Client: My target is a UPF0033 domain-containing protein, possibly just one domain of it: MSDFKVAPDGLEVAAVLDAKGLSCPMPLLRTKKEIGKLKSGEILQVDGTDPGSRNDIPGWCERAGHEYLGEKEESGYISFFIKKG

My starting design is this nanobody: EVQLVESGGGLVQPGGSLRLSCAASGVISGNYAMGWFRQAPGKGREFVATHTRLFGRDRTNYADSVKGRFTISRDNAGNSVYLQMNSLRAEDTAVYYCLFIGVKVSDYEEDPQYWGQGTQVTVSS

Predicted starting complex, target first:
Amino acid sequence: MSDFKVAPDGLEVAAVLDAKGLSCPMPLLRTKKEIGKLKSGEILQVDGTDPGSRNDIPGWCERAGHEYLGEKEESGYISFFIKKG
Amino acid sequence: EVQLVESGGGLVQPGGSLRLSCAASGVISGNYAMGWFRQAPGKGREFVATHTRLFGRDRTNYADSVKGRFTISRDNAGNSVYLQMNSLRAEDTAVYYCLFIGVKVSDYEEDPQYWGQGTQVTVSS
């Protein structure tokens, strides 16, 4: 079963990165840059249209020591939520 | 350090085909993306296609404008990627640049990016 993690409602995000229209690996590279600006515990929202990010972002979070909170499907894009470790 | 050399460009009729090659010098390992961007006269660089290897997974990605017509592939034994371009159109006319990105796990490390010098593709009757 290949279900994707759904993010909780009501998250307070510190920043929103617009990565819509970008293809792998660009959403991940932008995510790394933006999360580097945040403090531990802050949440980054990444909005993207690249389906590969549904695997890349959680995979990177696990290896980099960030908490992947999940995604939310929107109209024409997906929002990804990452808590900085 | 990686150096990239593109080849295979040229003049072709609409509906024709070309195959671009990008040879990388140096060691390519770990997590990376390698692929193609293009630049038409008076425009910025536009994404075309990538092959990525991230966390043990290989994927290909295409711009909507080239899906079904272009195929990116990789040399199993070497450090090369190829772009097979079929059903070429006048709007595909551009300089095609190879790009390599080394993807680091640590967000404290730079993700090095290298560009080739480009190869001209001209699609004209």
């Amino acid at each position: 079963m290949s279900d994707f993690k759904v993010a909780p409602d009501g998250l307070e995000v510190a920043a929103v990165l617009d990565a819509k229209g970008l293809s792998c690996p660009m959403p991940l590279l932008r995510t790394k840059k933006e999360i580097g600006k945040l403090k531990s515990g802050e949440i980054l929202q990444v909005d993207g249209t690249d389906p590969g990010s549904r695997n890349d972002i959680p995979g990177w979070c696990e290896r980099a020591g960030h908490e992947y909170l999940g995604e939310k499907e929107e109209s024409g894009y997906i929002s990804f939520f990452i808590k900085k470790g | 350090e990686v150096q990239l050399v593109e080849s295979g460009g040229g003049l072709v009729q609409p509906g024709g085909s070309l195959r671009l090659s990008c040879a990388a010098s140096g060691v390519i390992s770990g997590n990376y993306a390698m692929g193609w961007f293009r630049q038409a006269p008076g425009k910025g660089r536009e994404f075309v296609a990538t092959h990525t290897r991230l966390f043990g997974r290989d994927r290909t990605n295409y711009a909507d404008s080239v899906k079904g017509r272009f195929t990116i592939s990789r040399d199993n034994a070497g450090n090369s990627v190829y772009l097979q371009m079929n059903s070429l159109r006048a709007e595909d006319t551009a300089v095609y640049y190879c790009l390599f990105i080394g993807v680091k796990v640590s967000d404290y490390e730079e993700d090095p990016q290298y560009w080739g010098q480009g190869t001209q593709v001209t699609v004209s009757s």

How does it sit?

Consultant: Every structure and binding outcome here is computed, and none is measured. Numbering runs sequentially along each chain, without an antibody scheme. In CDR2, binder F55 rests against target L28, W60 and R63, while binder R59 forms a salt bridge with target D56. CDR3 covers target L29 and reaches W60 and H66, with binder D111 pairing with target K32. CDR1 and the framework touch the target loop from S23 to P25.

Client: Each step makes replacements in the parent, the best binder so far. What do F55Y and R59Q do to binding?

Consultant: Predicted binding weakens, so the parent stays. Tyrosine adds a hydroxyl to the ring against target L28 and W60, and glutamine lacks the charge to pair with target D56. The variant has no reliable pose, so its contacts cannot explain the loss.

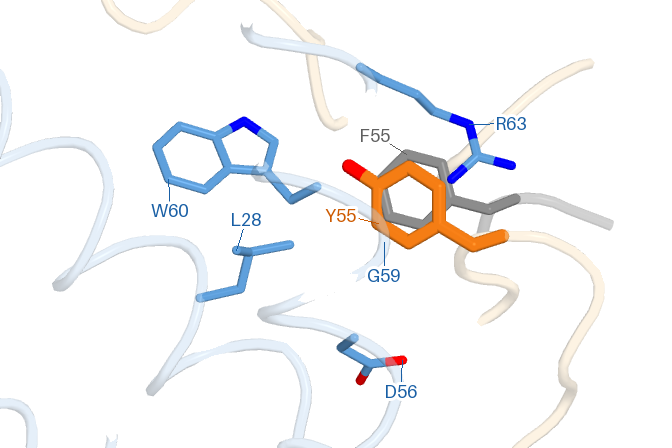
Binder F55Y near target L28, W60 and R63, with the old side chain gray, the new one orange and target residues blue. Each close-up shows one of several predicted models, with close polar atoms joined by dashes; only those that persist from model to model count as bonds in the text.

Client: Do L54G, F55Y and I101L weaken or strengthen the association?

Consultant: They weaken it greatly in the prediction. Glycine removes the side chain lying against target D56, and leucine reshapes the one against target L29. Again the pose is uncertain. F55Y is common to both steps, which makes it a suspect without isolating it.

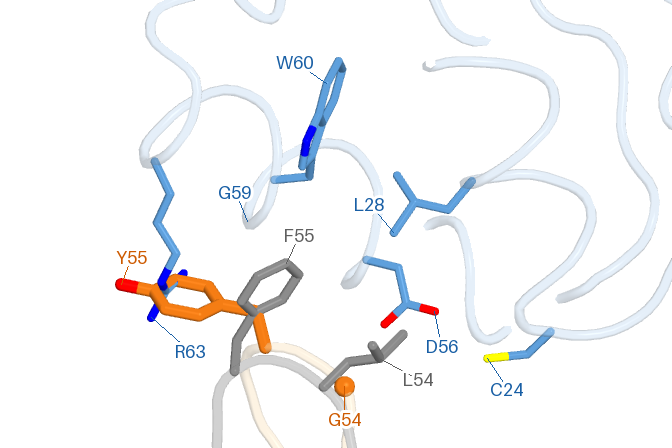
Binder F55Y and L54G, laid onto the parent's pose, near target L28, D56 and W60.

Client: Can R59E, I101L and S106K be regarded as beneficial?

Consultant: No, they are predicted to be inconsequential, and are not kept. Binder E59 trades the salt bridge for like charge near target D50 and D56. Binder L101 leaves target L29 and only grazes P25 and M26. Binder K106 gains a backbone hydrogen bond to target K32. Either that compensates, or the salt bridge matters little.

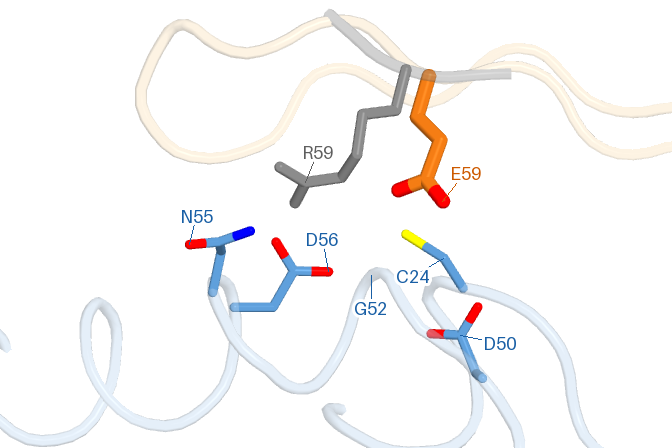
Binder R59E near target D50, G52 and D56.

Client: With T52V and D107E, would you call the binder stronger or weaker?

Consultant: Much stronger, as modelled, and this becomes the parent. Binder V52 sits against target C24 as threonine did. Binder E107 keeps the hydrogen bond to target H66 and shifts its packing from W60 to K32, I35 and G36, while binder Y108 gains a hydrogen bond to target K84. Glutamate's extra reach plausibly helps, though valine may contribute.

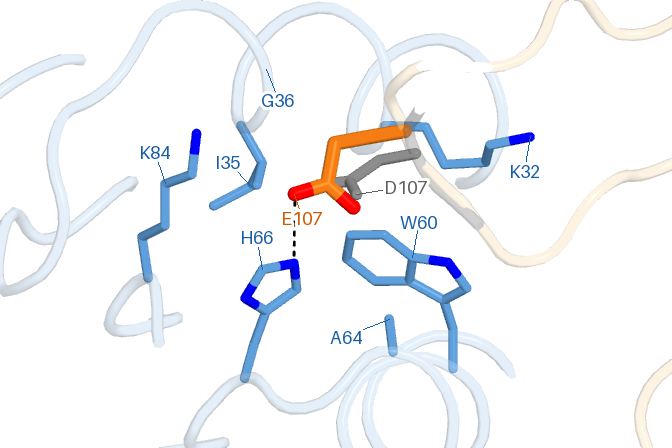
Binder D107E among target K32, I35, G36 and H66.

Client: Do F55W and V105I sacrifice binding strength?

Consultant: No, predicted strength improves, and both carry forward. Binder W55 retains the packing against target L28, G59, W60 and R63, and adds a hydrogen bond to the target D56 backbone, which an indole NH can donate and phenylalanine cannot. Binder I105 keeps valine's backbone bond to target W60 and its contact with R63 and A64, perhaps filling the space better.

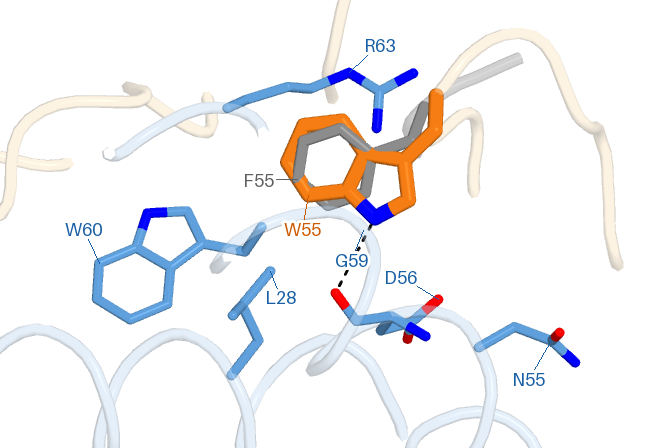
Binder F55W beside target L28, D56, W60 and R63.

Client: What consequence do W55Q and I101L have?

Consultant: Binding is expected to become weaker. Binder Q55 touches only target G59, losing tryptophan's other packing and its hydrogen bond, while binder L101 still meets target L29. New contacts elsewhere do not make up the difference, suggesting this patch wants a broad ring.

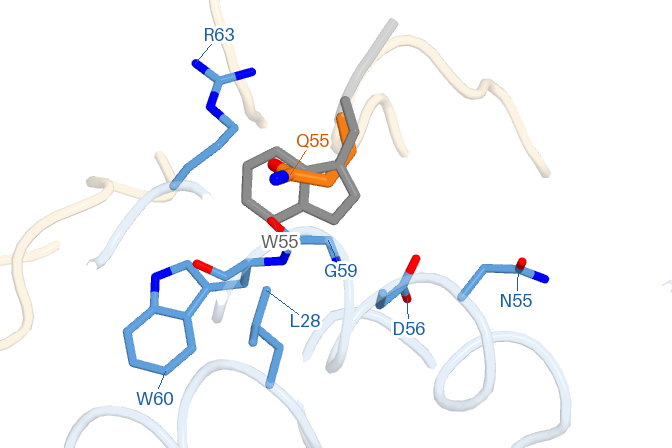
Binder W55Q near target L28, G59, W60 and R63.

Client: Is the association weakened or strengthened by A33V and Y108F?

Consultant: Neither, by the predictions, so the parent stands. Binder V33 meets target P25 as alanine did. Without its hydroxyl, binder F108 loses the hydrogen bond to target K84 and only brushes K84 and G36. That bond may therefore be dispensable.

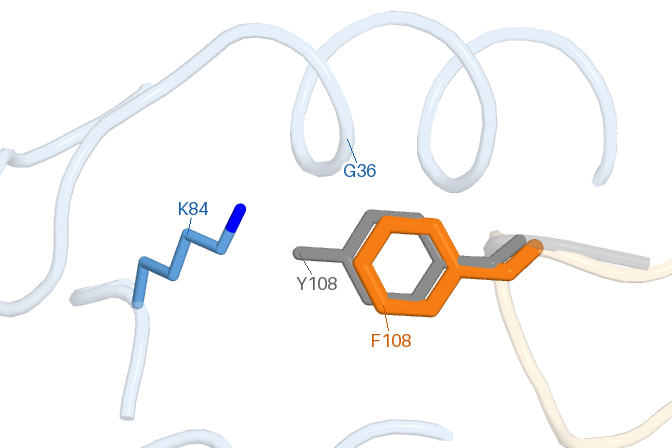
Binder Y108F near target G36 and K84.

Client: Are T50G and V103I beneficial for engaging the target?

Consultant: No, they make little predicted difference and are set aside. Glycine gives up an already faint contact with target C24. Binder I103 reaches target P25 as well as L29, but more contact brings no net gain here.

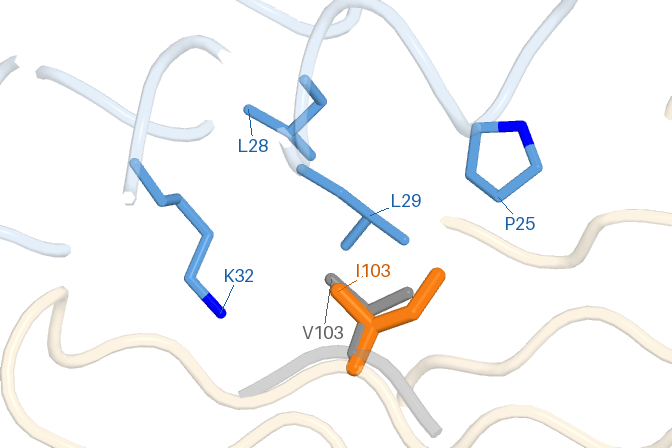
Binder V103I beside target P25 and L29.

Client: Would I101F and I105P give a stronger or weaker binder?

Consultant: A far weaker one, in the model. Binder F101 spreads from target L29 onto P25 and M26. Binder P105 keeps the backbone bond to target W60 but loses the packing against R63 and A64. Proline may distort the loop, or phenylalanine may crowd its site.

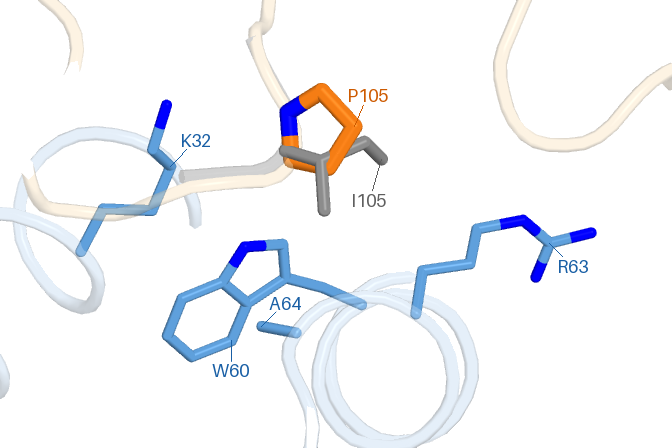
Binder I105P near target W60, R63 and A64.

Client: Is strength sacrificed with K104V, S106A and D111Y?

Consultant: Yes, a great deal of predicted strength. Binder V104 keeps its backbone bond to target K32, and binder A106 gains one. Binder Y111 still rests on target L29 but cannot form the salt bridge with K32. The bonds to target H66 and K84 also vanish, so losing that charge pair may unsettle CDR3.

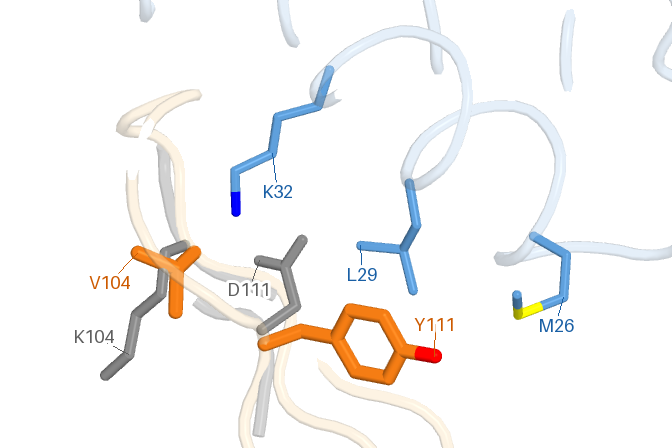
Binder D111Y and K104V around target L29 and K32.

Client: What happens to binding with A33S, G102R and K104T?

Consultant: It is predicted to become stronger, and this is the new parent. Binder S33 stays against target P25, and position 102 makes no lasting target contact before or after. Binder T104 keeps the backbone bond to target K32 and adds a side-chain hydrogen bond. A hydroxyl plausibly suits that lysine better than another positive charge, though the credit cannot be divided.

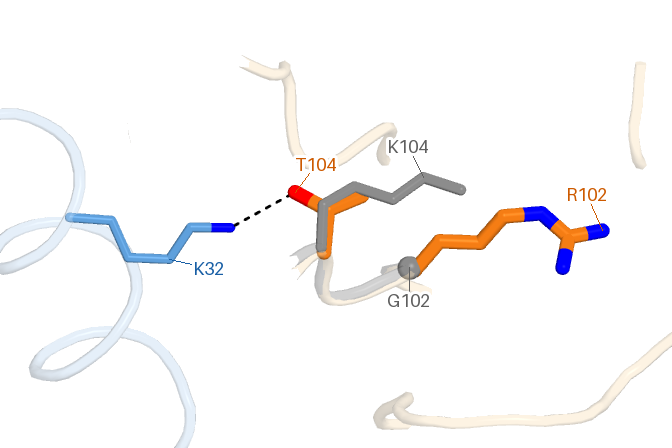
Binder K104T and G102R, shown with target K32.

Client: Do L54I and I105L weaken or strengthen the association?

Consultant: They weaken the modelled association. Both isomers keep their predecessors' contacts: binder I54 with target D56, and binder L105 with target W60, R63 and A64. Yet the binder loses packing against target S23, C24 and L28, so altered branching may shift how it sits.

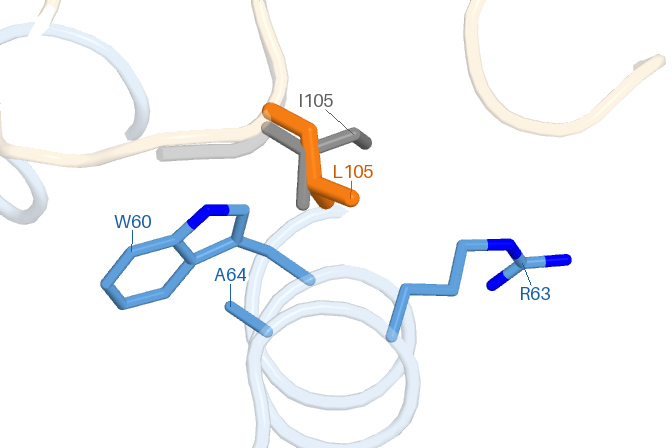
Binder I105L beside target W60, R63 and A64.

Client: Would you regard Y108I and D111S as beneficial?

Consultant: No, they are computed to be detrimental. Binder I108 loses hold of target K84, and binder S111 offers target K32 a neutral hydrogen bond in place of the salt bridge. Binder E107 also leaves target W60. Since the K84 bond seemed dispensable earlier, I suspect the lost charge, though the missing ring may count.

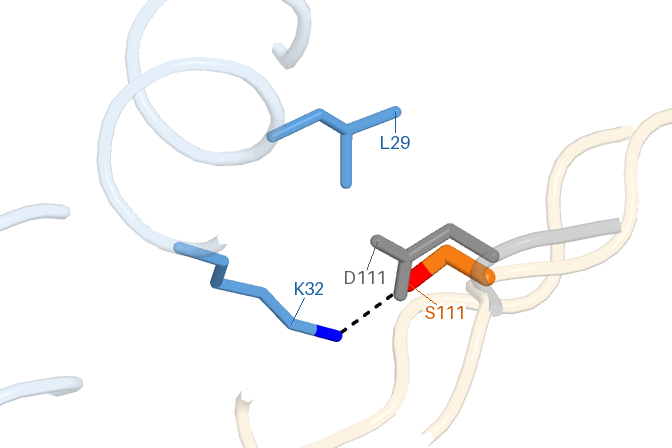
Binder D111S near target L29 and K32.

Client: Is the binder stronger or weaker with I105T and D111N?

Consultant: Weaker, as predicted. Binder T105 keeps the same contacts with a smaller, more polar side chain, and binder W55 slips off target L28. Binder N111 resembles aspartate and hydrogen-bonds to target K32, but is uncharged. This again suggests charge matters, although threonine could be responsible.

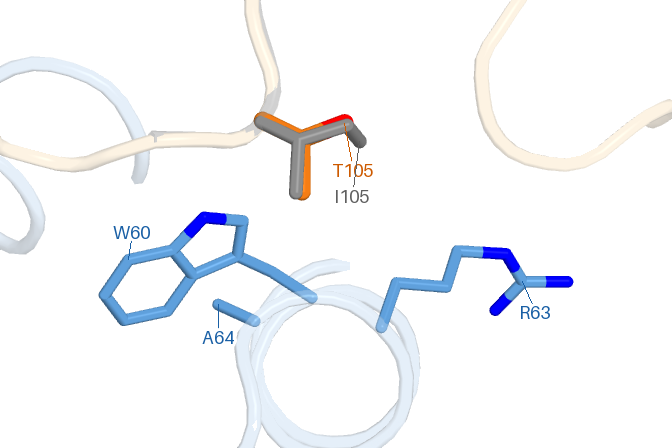
Binder I105T beside target W60, R63 and A64.

Client: Do L54F and I105L cost binding strength?

Consultant: Yes, predicted strength falls. Binder L105 again retains its contacts. Binder F54 extends from target D56 to P25 and L28, while binder W55 loses both L28 and its bond to the D56 backbone. The new ring may be displacing its neighbour.

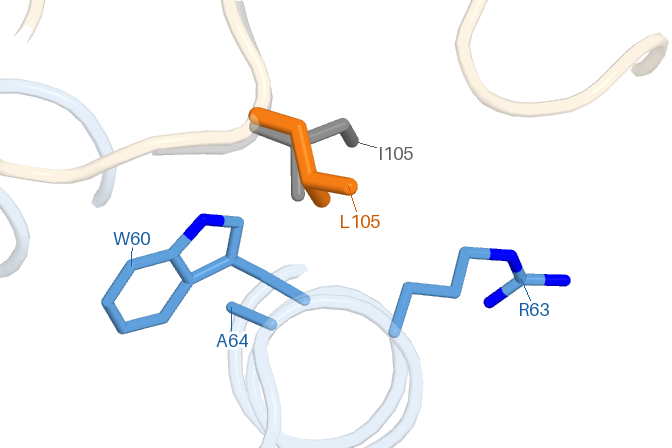
Binder I105L against target W60, R63 and A64.

Client: How do T104D and E107S affect binding?

Consultant: It becomes much weaker in the prediction. Binder D104 keeps only the backbone bond to target K32, despite its complementary charge. Binder S107 bonds to K32 through its backbone but loses glutamate's packing and its bond to target H66. Binder Y108 moves from target K84 to I35 and H66, apparently a poor substitute for the long glutamate.

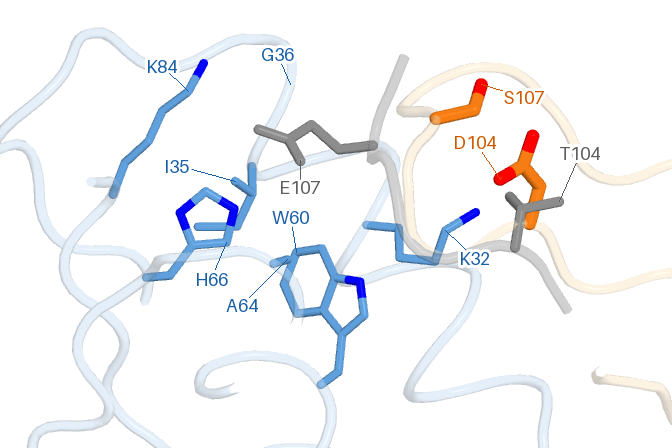
Binder E107S and T104D near target K32, I35, W60 and H66.

Client: Do L54P, V103I and D111T strengthen or weaken the association?

Consultant: They are expected to weaken it sharply. Binder P54 scarcely reaches target D56, and neighbouring W55 loses its hydrogen bond there. Binder I103 again adds target P25, while binder T111 reduces the salt bridge with target K32 to a hydrogen bond. V103I appeared tolerated earlier, so proline and the lost charge are likelier causes.

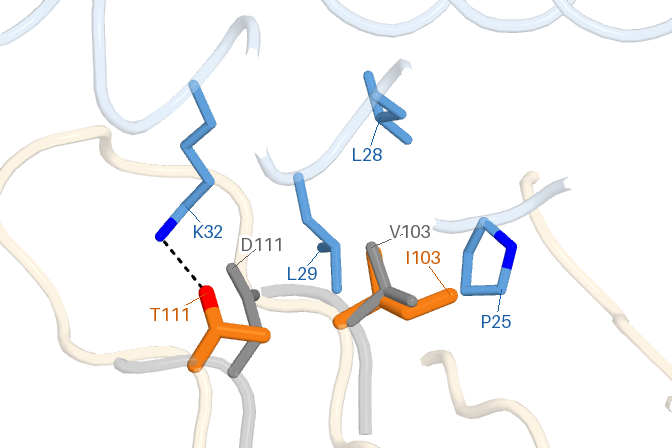
Binder V103I and D111T near target P25, L29 and K32.

Client: Which design comes out best overall?

Consultant: The parent carrying A33S, T52V, F55W, G102R, K104T, V105I and D107E. It has a confidently modelled interface and is predicted to bind far better than the start: EVQLVESGGGLVQPGGSLRLSCAASGVISGNYSMGWFRQAPGKGREFVATHVRLWGRDRTNYADSVKGRFTISRDNAGNSVYLQMNSLRAEDTAVYYCLFIRVTISEYEEDPQYWGQGTQVTVSS

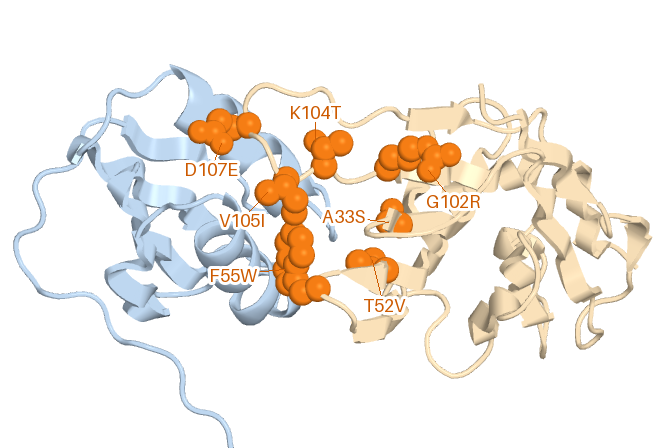
The whole final complex, with the target pale blue, the binder pale orange and side chains that differ from the start as orange spheres.

Client: What does this target want from a binder?

Consultant: The predictions favor tryptophan at binder 55, covering target L28, W60 and R63, and isoleucine at binder 105, against target R63 and A64. Around target K32, they favor threonine at binder 104, aspartate at 111, and glutamate at 107, long enough to pack along that helix while bonding to target H66. Aliphatic side chains at binder 52, 54, 101 and 103 complete the packing, while 33, 50 and 59 appear more forgiving.

They argue against tyrosine or glutamine at binder 55, proline at 54 or 105, shortening 107, neutralizing 111, and adding rings at 54 or 101. Because replacements always come in groups, each of these preferences remains an inference.